# Tuning a nanobody against a Mesorhizobium DUF982 protein

The chemical problem at this site is a mixed surface: a binder has to cover nonpolar side chains on and beside a helix, accommodate neighbouring charges of both signs, and meet the polar backbone of a strand. The target is a DUF982 domain-containing protein from an unclassified Mesorhizobium, possibly just one domain of it. All structures and binding effects described here are computed predictions, not measurements.

Target sequence: MHDRTFSTPVALTVGAGYKRTIASFSEMHEFLTEFPPSRRRLSYGAAVKACEAARAGEISAEAARDALITFAVTAGILWPAAQPAVSVKPVVRGLGGYAA

Starting nanobody: QVKLEESGGGLVQAGGSLRLSCAASERLSSSYLAAWFRQAPGAEREFVAVITGSGGSTYYADSVKGRFTISRDNAKVTVYLQMNNLKREDTAVYFCAVYRLRAYSSAGTPLAYWGQGTQVTVSS

Here is the predicted structure of the unmutated complex.
């Protein structure tokens, strides 16, 4: 059994806003194991199960990557970090002359 | 390019219900995540709910669990947020977001598309 990699790494926000890149099953496992127990909620358990299933060859690397992204969305840790305060209309408010 | 249009926001009494809709310009296949976020004035945008494309798994923020339900229509072009037993703290602008899991930004994250937001105001 060997460590498989994602076709494209997942960039996460850790600590005080630093970027961490997860590119393999081993790195995904390490990240989830280090994740603070007090924040292990929402889809955390699903991400752990997906990582184990991928390592066992039961699901694809892409499916494990999807589960990691889902966890990152629910935990608010997808890179880049969310902005503090946001207007009602996002940056694409330039409807009169700007592309999205 | 996925375009999203939210609707269904408005003014509602505490204890009441609203249903938000997010219409997508294309079918949201298994390679998409659909989510709702909200932002109260002066606060950071916070996660509310997500529905996965594959398997239709749902996850909710603790503050809305048991009161809100995310779902999608059979054609997978509209995502809904049913909000029951609304409280004053639910007052916020609600944003629909869609993540394309197989399309990546230069930063190595999935491309995300956002609606313009719809205001929900819960009065006493």
């Amino acid at each position: 059994m060997h460590d498989r990699t994602f076709s494209t790494p997942v960039a996460l926000t850790v600590g005080a806003g630093y970027k961490r890149t997860i590119a393999s099953f081993s790195e995904m496992h390490e990240f989830l194991t280090e994740f603070p127990p007090s924040r292990r909620r929402l889809s955390y358990g699903a991400a752990v199960k997906a990582c184990e299933a991928a390592r066992a060859g039961e699901i694809s690397a892409e499916a494990a990557r999807d589960a990691l992204i889902t966890f990152a969305v629910t935990a608010g840790i997808l890179w880049p970090a969310a902005q503090p305060a946001v207007s009602v209309k996002p940056v694409v408010r330039g409807l009169g002359g700007y592309a999205a | 390019q996925v375009k999203l249009e939210e609707s269904g926001g408005g003014l509602v009494q505490a204890g009441g219900s609203l249903r938000l809709s997010c219409a997508a310009s294309e079918r949201l296949s298994s390679s998409y995540l659909a989510a709702w976020f909200r932002q109260a004035p002066g606060a950071e945008r916070e996660f509310v709910a997500v529905i996965t494309g594959s398997g239709g798994s749902t996850y909710y923020a603790d503050s809305v669990k048991g009161r809100f339900t995310i779902s999608r229509d059979n054609a997978k072009v509209t995502v809904y947020l049913q909000m029951n037993n609304l409280k004053r703290e639910d007052t916020a602008v609600y944003f629909c977001a869609v993540y394309r899991l197989r399309a990546y930004s230069s930063a190595g994250t999935p491309l995300a598309y956002w609606g313009q937001g719809t205001q929900v105001t819960v009065s006493s």

Numbering runs sequentially along each chain, with no antibody scheme. Each mutant is built on the running best, initially the starting nanobody, and compared with it.

## 1. G53F + A107S

G53F + A107S is predicted to be roughly neutral. Position 53 in CDR2 makes no lasting target contact as either glycine or phenylalanine. In CDR3, Ala107 only grazes the target's Ala11, Lys19 and Trp79, whereas Ser107 forms a backbone hydrogen bond to Lys19. The pose moves, and the nanobody's Thr109 leaves Trp79, so gain and loss may cancel. Neither substitution is kept.

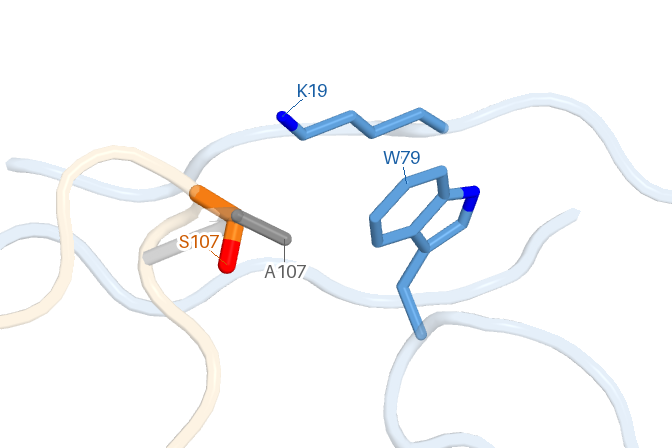
A107S is shown with target Lys19 and Trp79, with the old side chain gray, the new one orange and target residues blue. These views use one predicted model apiece and draw its polar contacts as dashes; the text goes by what most predictions agree on, which may be fewer bonds.

## 2. L33P + L101I

For L33P + L101I, the prediction is strongly deleterious. Leu33 in CDR1 originally rests against target Thr70, while Leu101 in CDR3 covers Asp66 and Ile69 and makes a backbone hydrogen bond to Arg65. The mutant has no reliable docked arrangement. Proline removes a backbone NH and isoleucine branches closer to the main chain, so either could disturb the fit. Both are discarded.

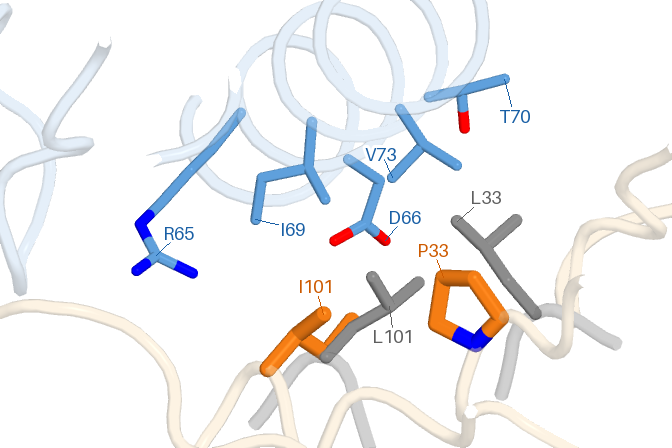
L33P and L101I are shown with target Arg65, Asp66, Ile69, Thr70 and Val73.

## 3. Y59M

Y59M is predicted to be deleterious. Tyr59 in CDR2 bridges the target's Leu42 and Ser43 in a loop and Thr70 on the helix. Methionine holds the loop residues in a shifted pose but gives up Thr70. A thin, flexible chain probably covers this patch less well than a broad ring, and tyrosine stays.

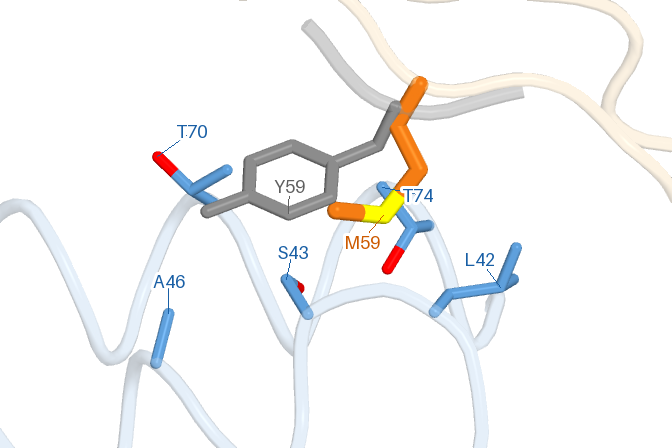
Y59M is shown with target Leu42, Ser43, Ala46, Thr70 and Thr74.

## 4. V50Y

The model rates V50Y as strongly deleterious. Val50 in CDR2 just brushes target Thr74, and with tyrosine there the complex cannot be placed with confidence. A light contact need not mean spare room: the ring may simply be too large for the gap. Valine is retained.

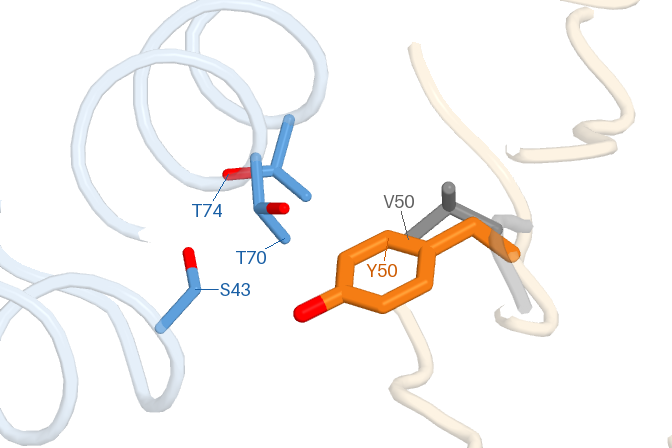
V50Y is shown with target Ser43, Thr70 and Thr74.

## 5. L33F + G108P

L33F + G108P is predicted to be highly deleterious. Before the change, Leu33 contacts target Thr70, and Gly108 in CDR3 skims Pro9, Val10, Ala11 and Arg65. Afterwards no dependable pose emerges. Phenylalanine could crowd the helix, or proline could deny CDR3 a shape that glycine allows. The pair is dropped with the cause unresolved.

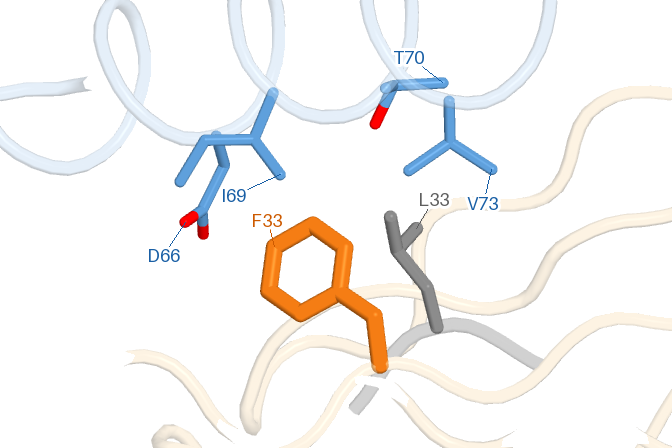
L33F is shown with target Asp66, Ile69, Thr70 and Val73.

## 6. L33E + T52I

A large deleterious effect is predicted for L33E + T52I. Leu33 lies against target Thr70, which Thr52 in CDR2 touches only lightly, and the mutant's binding mode is uncertain. Burying a carboxylate near the target's Ile69 and Val73 would plausibly be costly, although the bulkier Ile52 may contribute too. Neither goes forward.

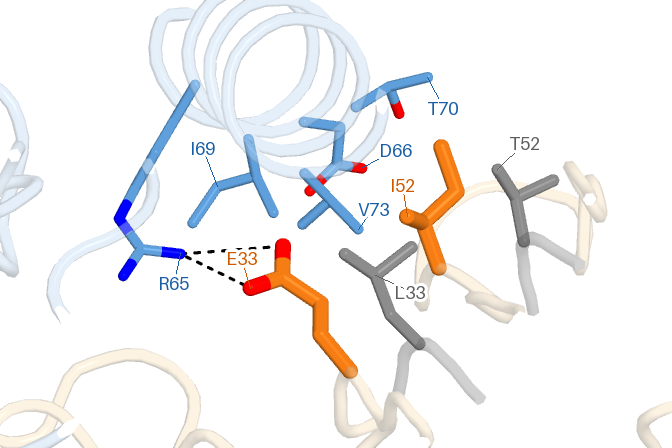
L33E and T52I are shown with target Arg65, Asp66, Ile69, Thr70 and Val73.

## 7. Y59N + R102K

Y59N + R102K comes out as strongly deleterious in the prediction. It replaces both the ring over target Leu42, Ser43 and Thr70 and the CDR3 arginine that forms salt bridges with Glu62 and Asp66. No trustworthy pose remains. Asparagine offers little nonpolar surface, and lysine keeps the charge but lacks arginine's broad hydrogen-bonding group. Either could matter, and both are set aside.

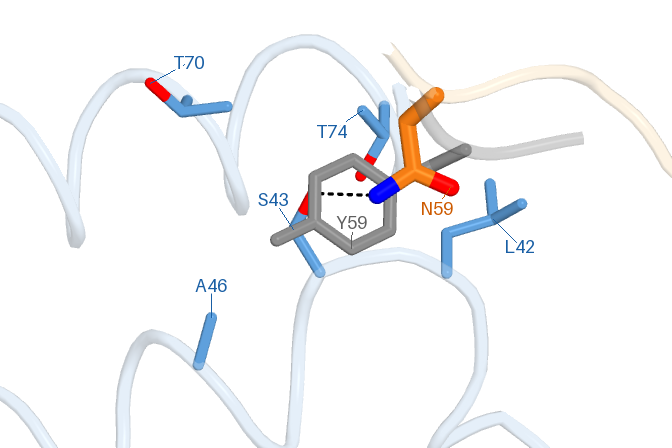
Y59N is shown with target Leu42, Ser43, Ala46, Thr70 and Thr74.

## 8. Y59L + A107L

Y59L + A107L is predicted to be deleterious. In a shifted pose, Leu59 meets target Arg41 and Thr74 instead of tyrosine's partners Leu42, Ser43 and Thr70. Leu107 makes no persistent contact, where alanine made glancing ones. The nanobody's Gly108 gains a backbone hydrogen bond to target Arg65, evidently too little to compensate. The result fits a need for more than hydrophobicity at 59, but does not isolate that position. The starting nanobody remains the running best.

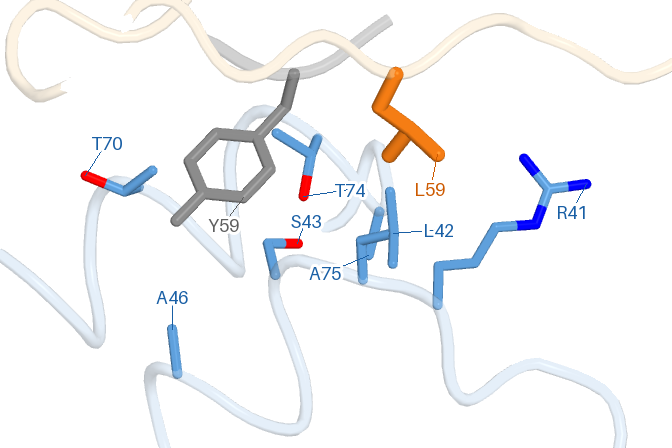
Y59L is shown with target Arg41, Leu42, Ser43, Thr70 and Thr74.

## 9. R100D + G108N

R100D + G108N is predicted to be beneficial. Position 100 in CDR3 has no stable target contact before or after. Where Gly108 only skimmed the surface, Asn108 settles against target Pro9 and forms a backbone-to-backbone hydrogen bond with Ala11 as the pose adjusts. Pairing with this strand is an attractive explanation, but the charge reversal at 100 could also act indirectly. Both substitutions enter the running best.

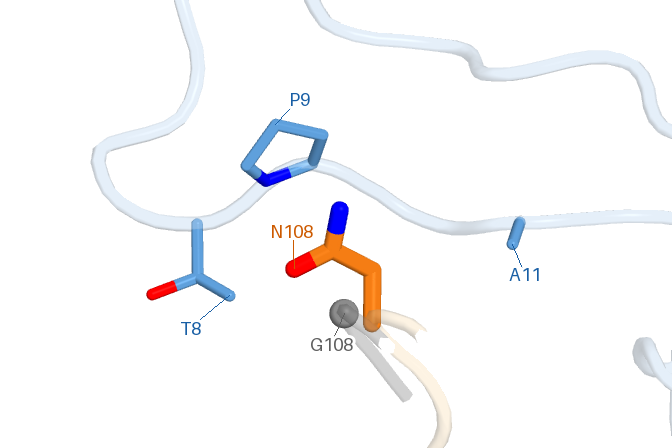
G108N is shown with target Thr8, Pro9 and Ala11.

## 10. Y59E

The predicted effect of Y59E is deleterious. In the running best, Tyr59 covers target Leu42, Ser43, Ala46 and Thr70. Glutamate keeps only Leu42, and the pose changes. As with methionine, lost coverage is the likely reason, perhaps compounded by placing a charge on an uncharged patch. Tyr59 stays.

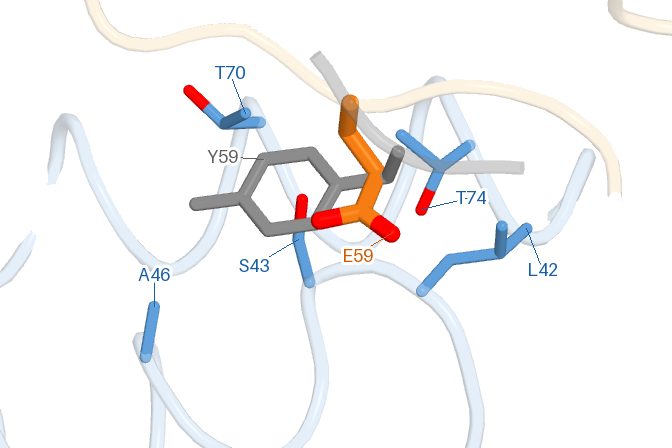
Y59E is shown with target Leu42, Ser43, Ala46, Thr70 and Thr74.

## 11. P110V

P110V is predicted to be beneficial. Proline and valine at this CDR3 position both nestle against target Ile69 and Leu78, so their partners do not explain the gain. As the pose shifts, the nanobody's Ala107 acquires a backbone hydrogen bond to target Lys19, while its Val50 loses contact with Thr74. Valine may preserve the nonpolar fit while freeing the loop from proline's ring constraint. It is carried forward.

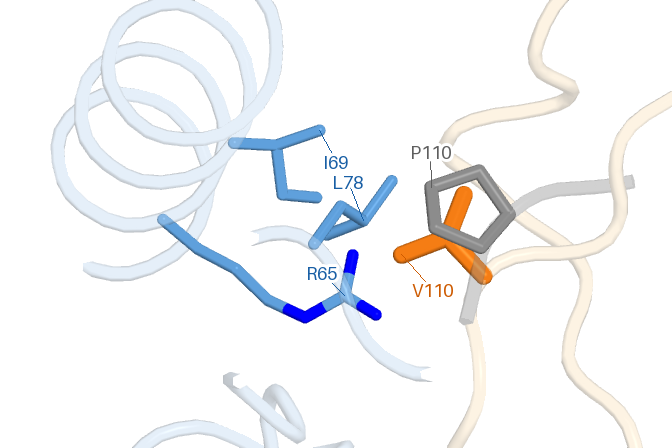
P110V is shown with target Arg65, Ile69 and Leu78.

## 12. L33T

By prediction, L33T alone is strongly deleterious. Leu33 contacts target Thr70 and Val73 in the running best, whereas Thr33 meets Ile69 in an altered pose. The nanobody's Tyr99 loses Val73, and its Leu101 loses both Asp66 and the hydrogen bond to Arg65. New contacts, from nanobody Val50, Tyr104 and Asn108 to target Val73, Leu78 and Lys19 respectively, do not make up for this.

Leucine's size and nonpolar shape appear to seat the nanobody on the helix, which also fits the pairs containing proline, phenylalanine or glutamate here. Leu33 is kept.

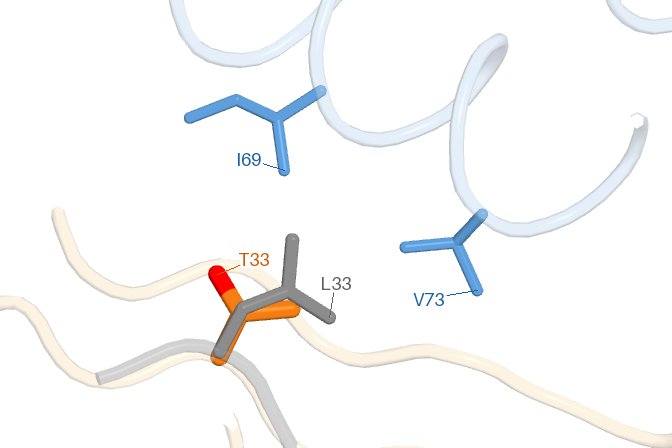
L33T is shown with target Ile69 and Val73, with the old binder laid onto the new pose.

## 13. L101R + N108G

L101R + N108G is predicted to be deleterious. Arg101 reproduces leucine's contacts with target Asp66 and Ile69 and its backbone hydrogen bond to Arg65. Gly108 still bonds to the backbone of target Ala11 in the shifted pose, so that bond does not require asparagine, but the Pro9 contact disappears. The cost could come from this loss or from a positive charge near Arg65. Neither substitution is adopted.

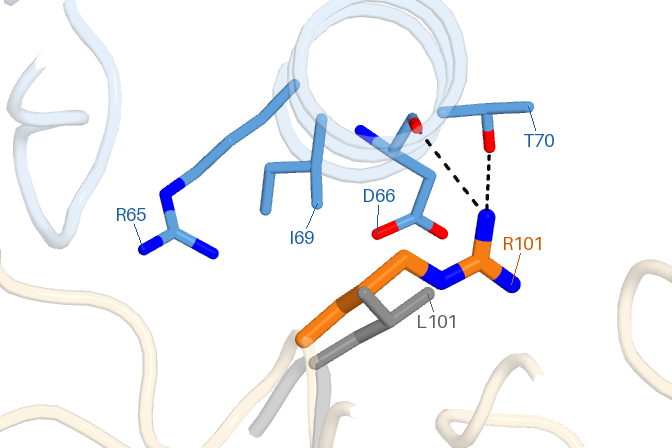
L101R is shown with target Arg65, Asp66, Ile69 and Thr70.

## 14. A107D + L111T

A beneficial effect is predicted for A107D + L111T. Asp107 retains alanine's backbone hydrogen bond to target Lys19, and position 111 in CDR3 has no consistent target contact either way. With a shift in pose, the nanobody's Arg102 comes to rest against target Glu62, and its Asn108 against Thr21. A negative charge near Lys19 may help, though no salt bridge appears and Thr111 could be influencing the loop. Both join the running best.

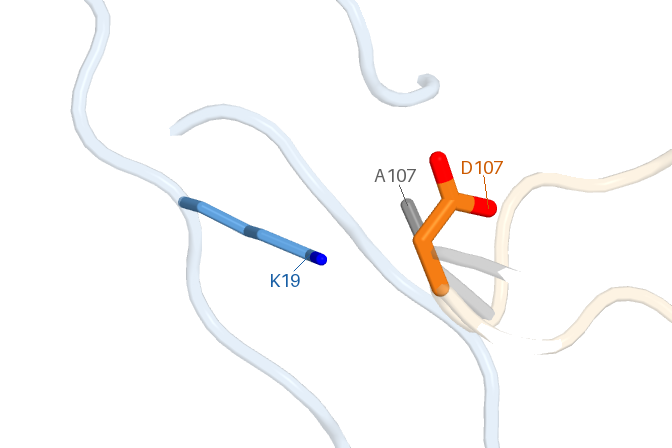
A107D is shown with target Lys19.

## 15. Y99F + D107E

Y99F + D107E is deleterious according to the model. Phe99 in CDR3 contacts target Val73 and Leu78 just as tyrosine does, and Glu107 keeps the backbone hydrogen bond to Lys19. Yet the pose moves, separating nanobody Phe47 from target Val73 and nanobody Asn108 from target Thr21. Removing a hydroxyl or lengthening the acid may disturb neighbouring packing, but the contacts do not say which. The running best is unchanged.

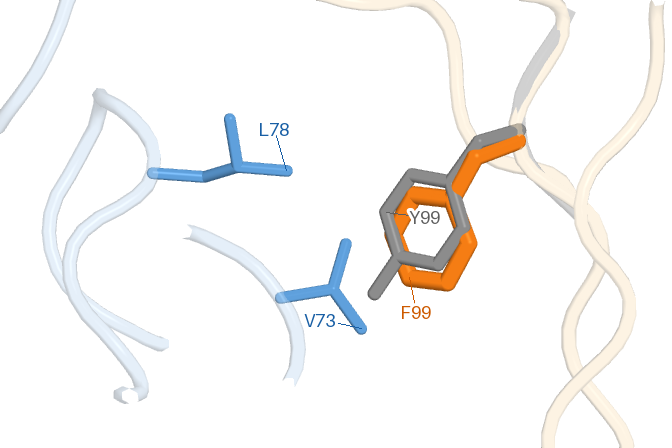
Y99F is shown with target Val73 and Leu78.

## 16. R102F

R102F is predicted to be severely deleterious. Arg102 lies against target Glu62 and forms a salt bridge with Asp66, despite the like charge of Arg65 nearby. Phenylalanine finds no lasting partner. The nanobody's Leu33 trades target Ile69 for Val73 and its Tyr104 gains Thr8, while its Phe47 and Asn108 lose Val73 and Thr21. This acidic patch seems to need a positive, hydrogen-bonding side chain, and arginine stays.

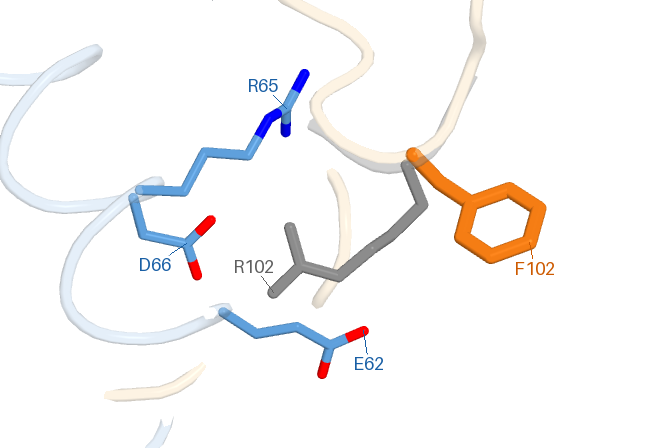
R102F is shown with target Glu62, Arg65 and Asp66.

## What this target wants from a binder

The overall best is mutant 14, carrying R100D + A107D + G108N + P110V + L111T. It is predicted to bind far better than the starting nanobody, with a confidently modelled interface.

Final nanobody: QVKLEESGGGLVQAGGSLRLSCAASERLSSSYLAAWFRQAPGAEREFVAVITGSGGSTYYADSVKGRFTISRDNAKVTVYLQMNNLKREDTAVYFCAVYDLRAYSSDNTVTAYWGQGTQVTVSS

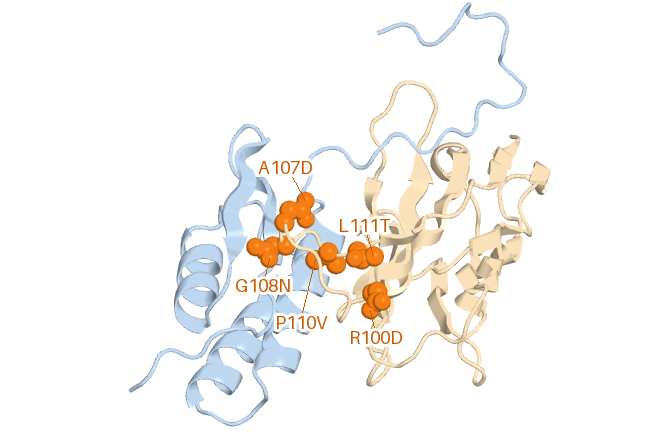
The whole final complex is shown with the target pale blue, the binder pale orange and side chains that differ from the start as orange spheres.

The predictions favor nonpolar coverage of the target's helix and adjoining loops. On the nanobody, that means leucine at 33 against Ile69 and Thr70, tyrosine's broad ring at 59 over Leu42, Ser43 and Thr70, and valine at 110 against Ile69 and Leu78. Nanobody Tyr99 and Leu101 extend this surface, though they are only varied in pairs. Framework residues Phe37, Phe47 and Phe95 add contacts and Asp62 pairs with target Arg41, but none of these four is varied.

At the polar edges, the predictions favor nanobody Arg102 facing target Glu62 and Asp66, and a CDR3 whose backbone reaches Arg65, Ala11 and Lys19. Short polar side chains, Asp107 and Asn108, fit that arrangement, though each arrives with a second substitution and cannot take sole credit.

They disfavor replacing the nanobody's Leu33, giving up the ring at 59, putting a bulky ring at 50, or swapping the charge at 102 for a hydrophobic group.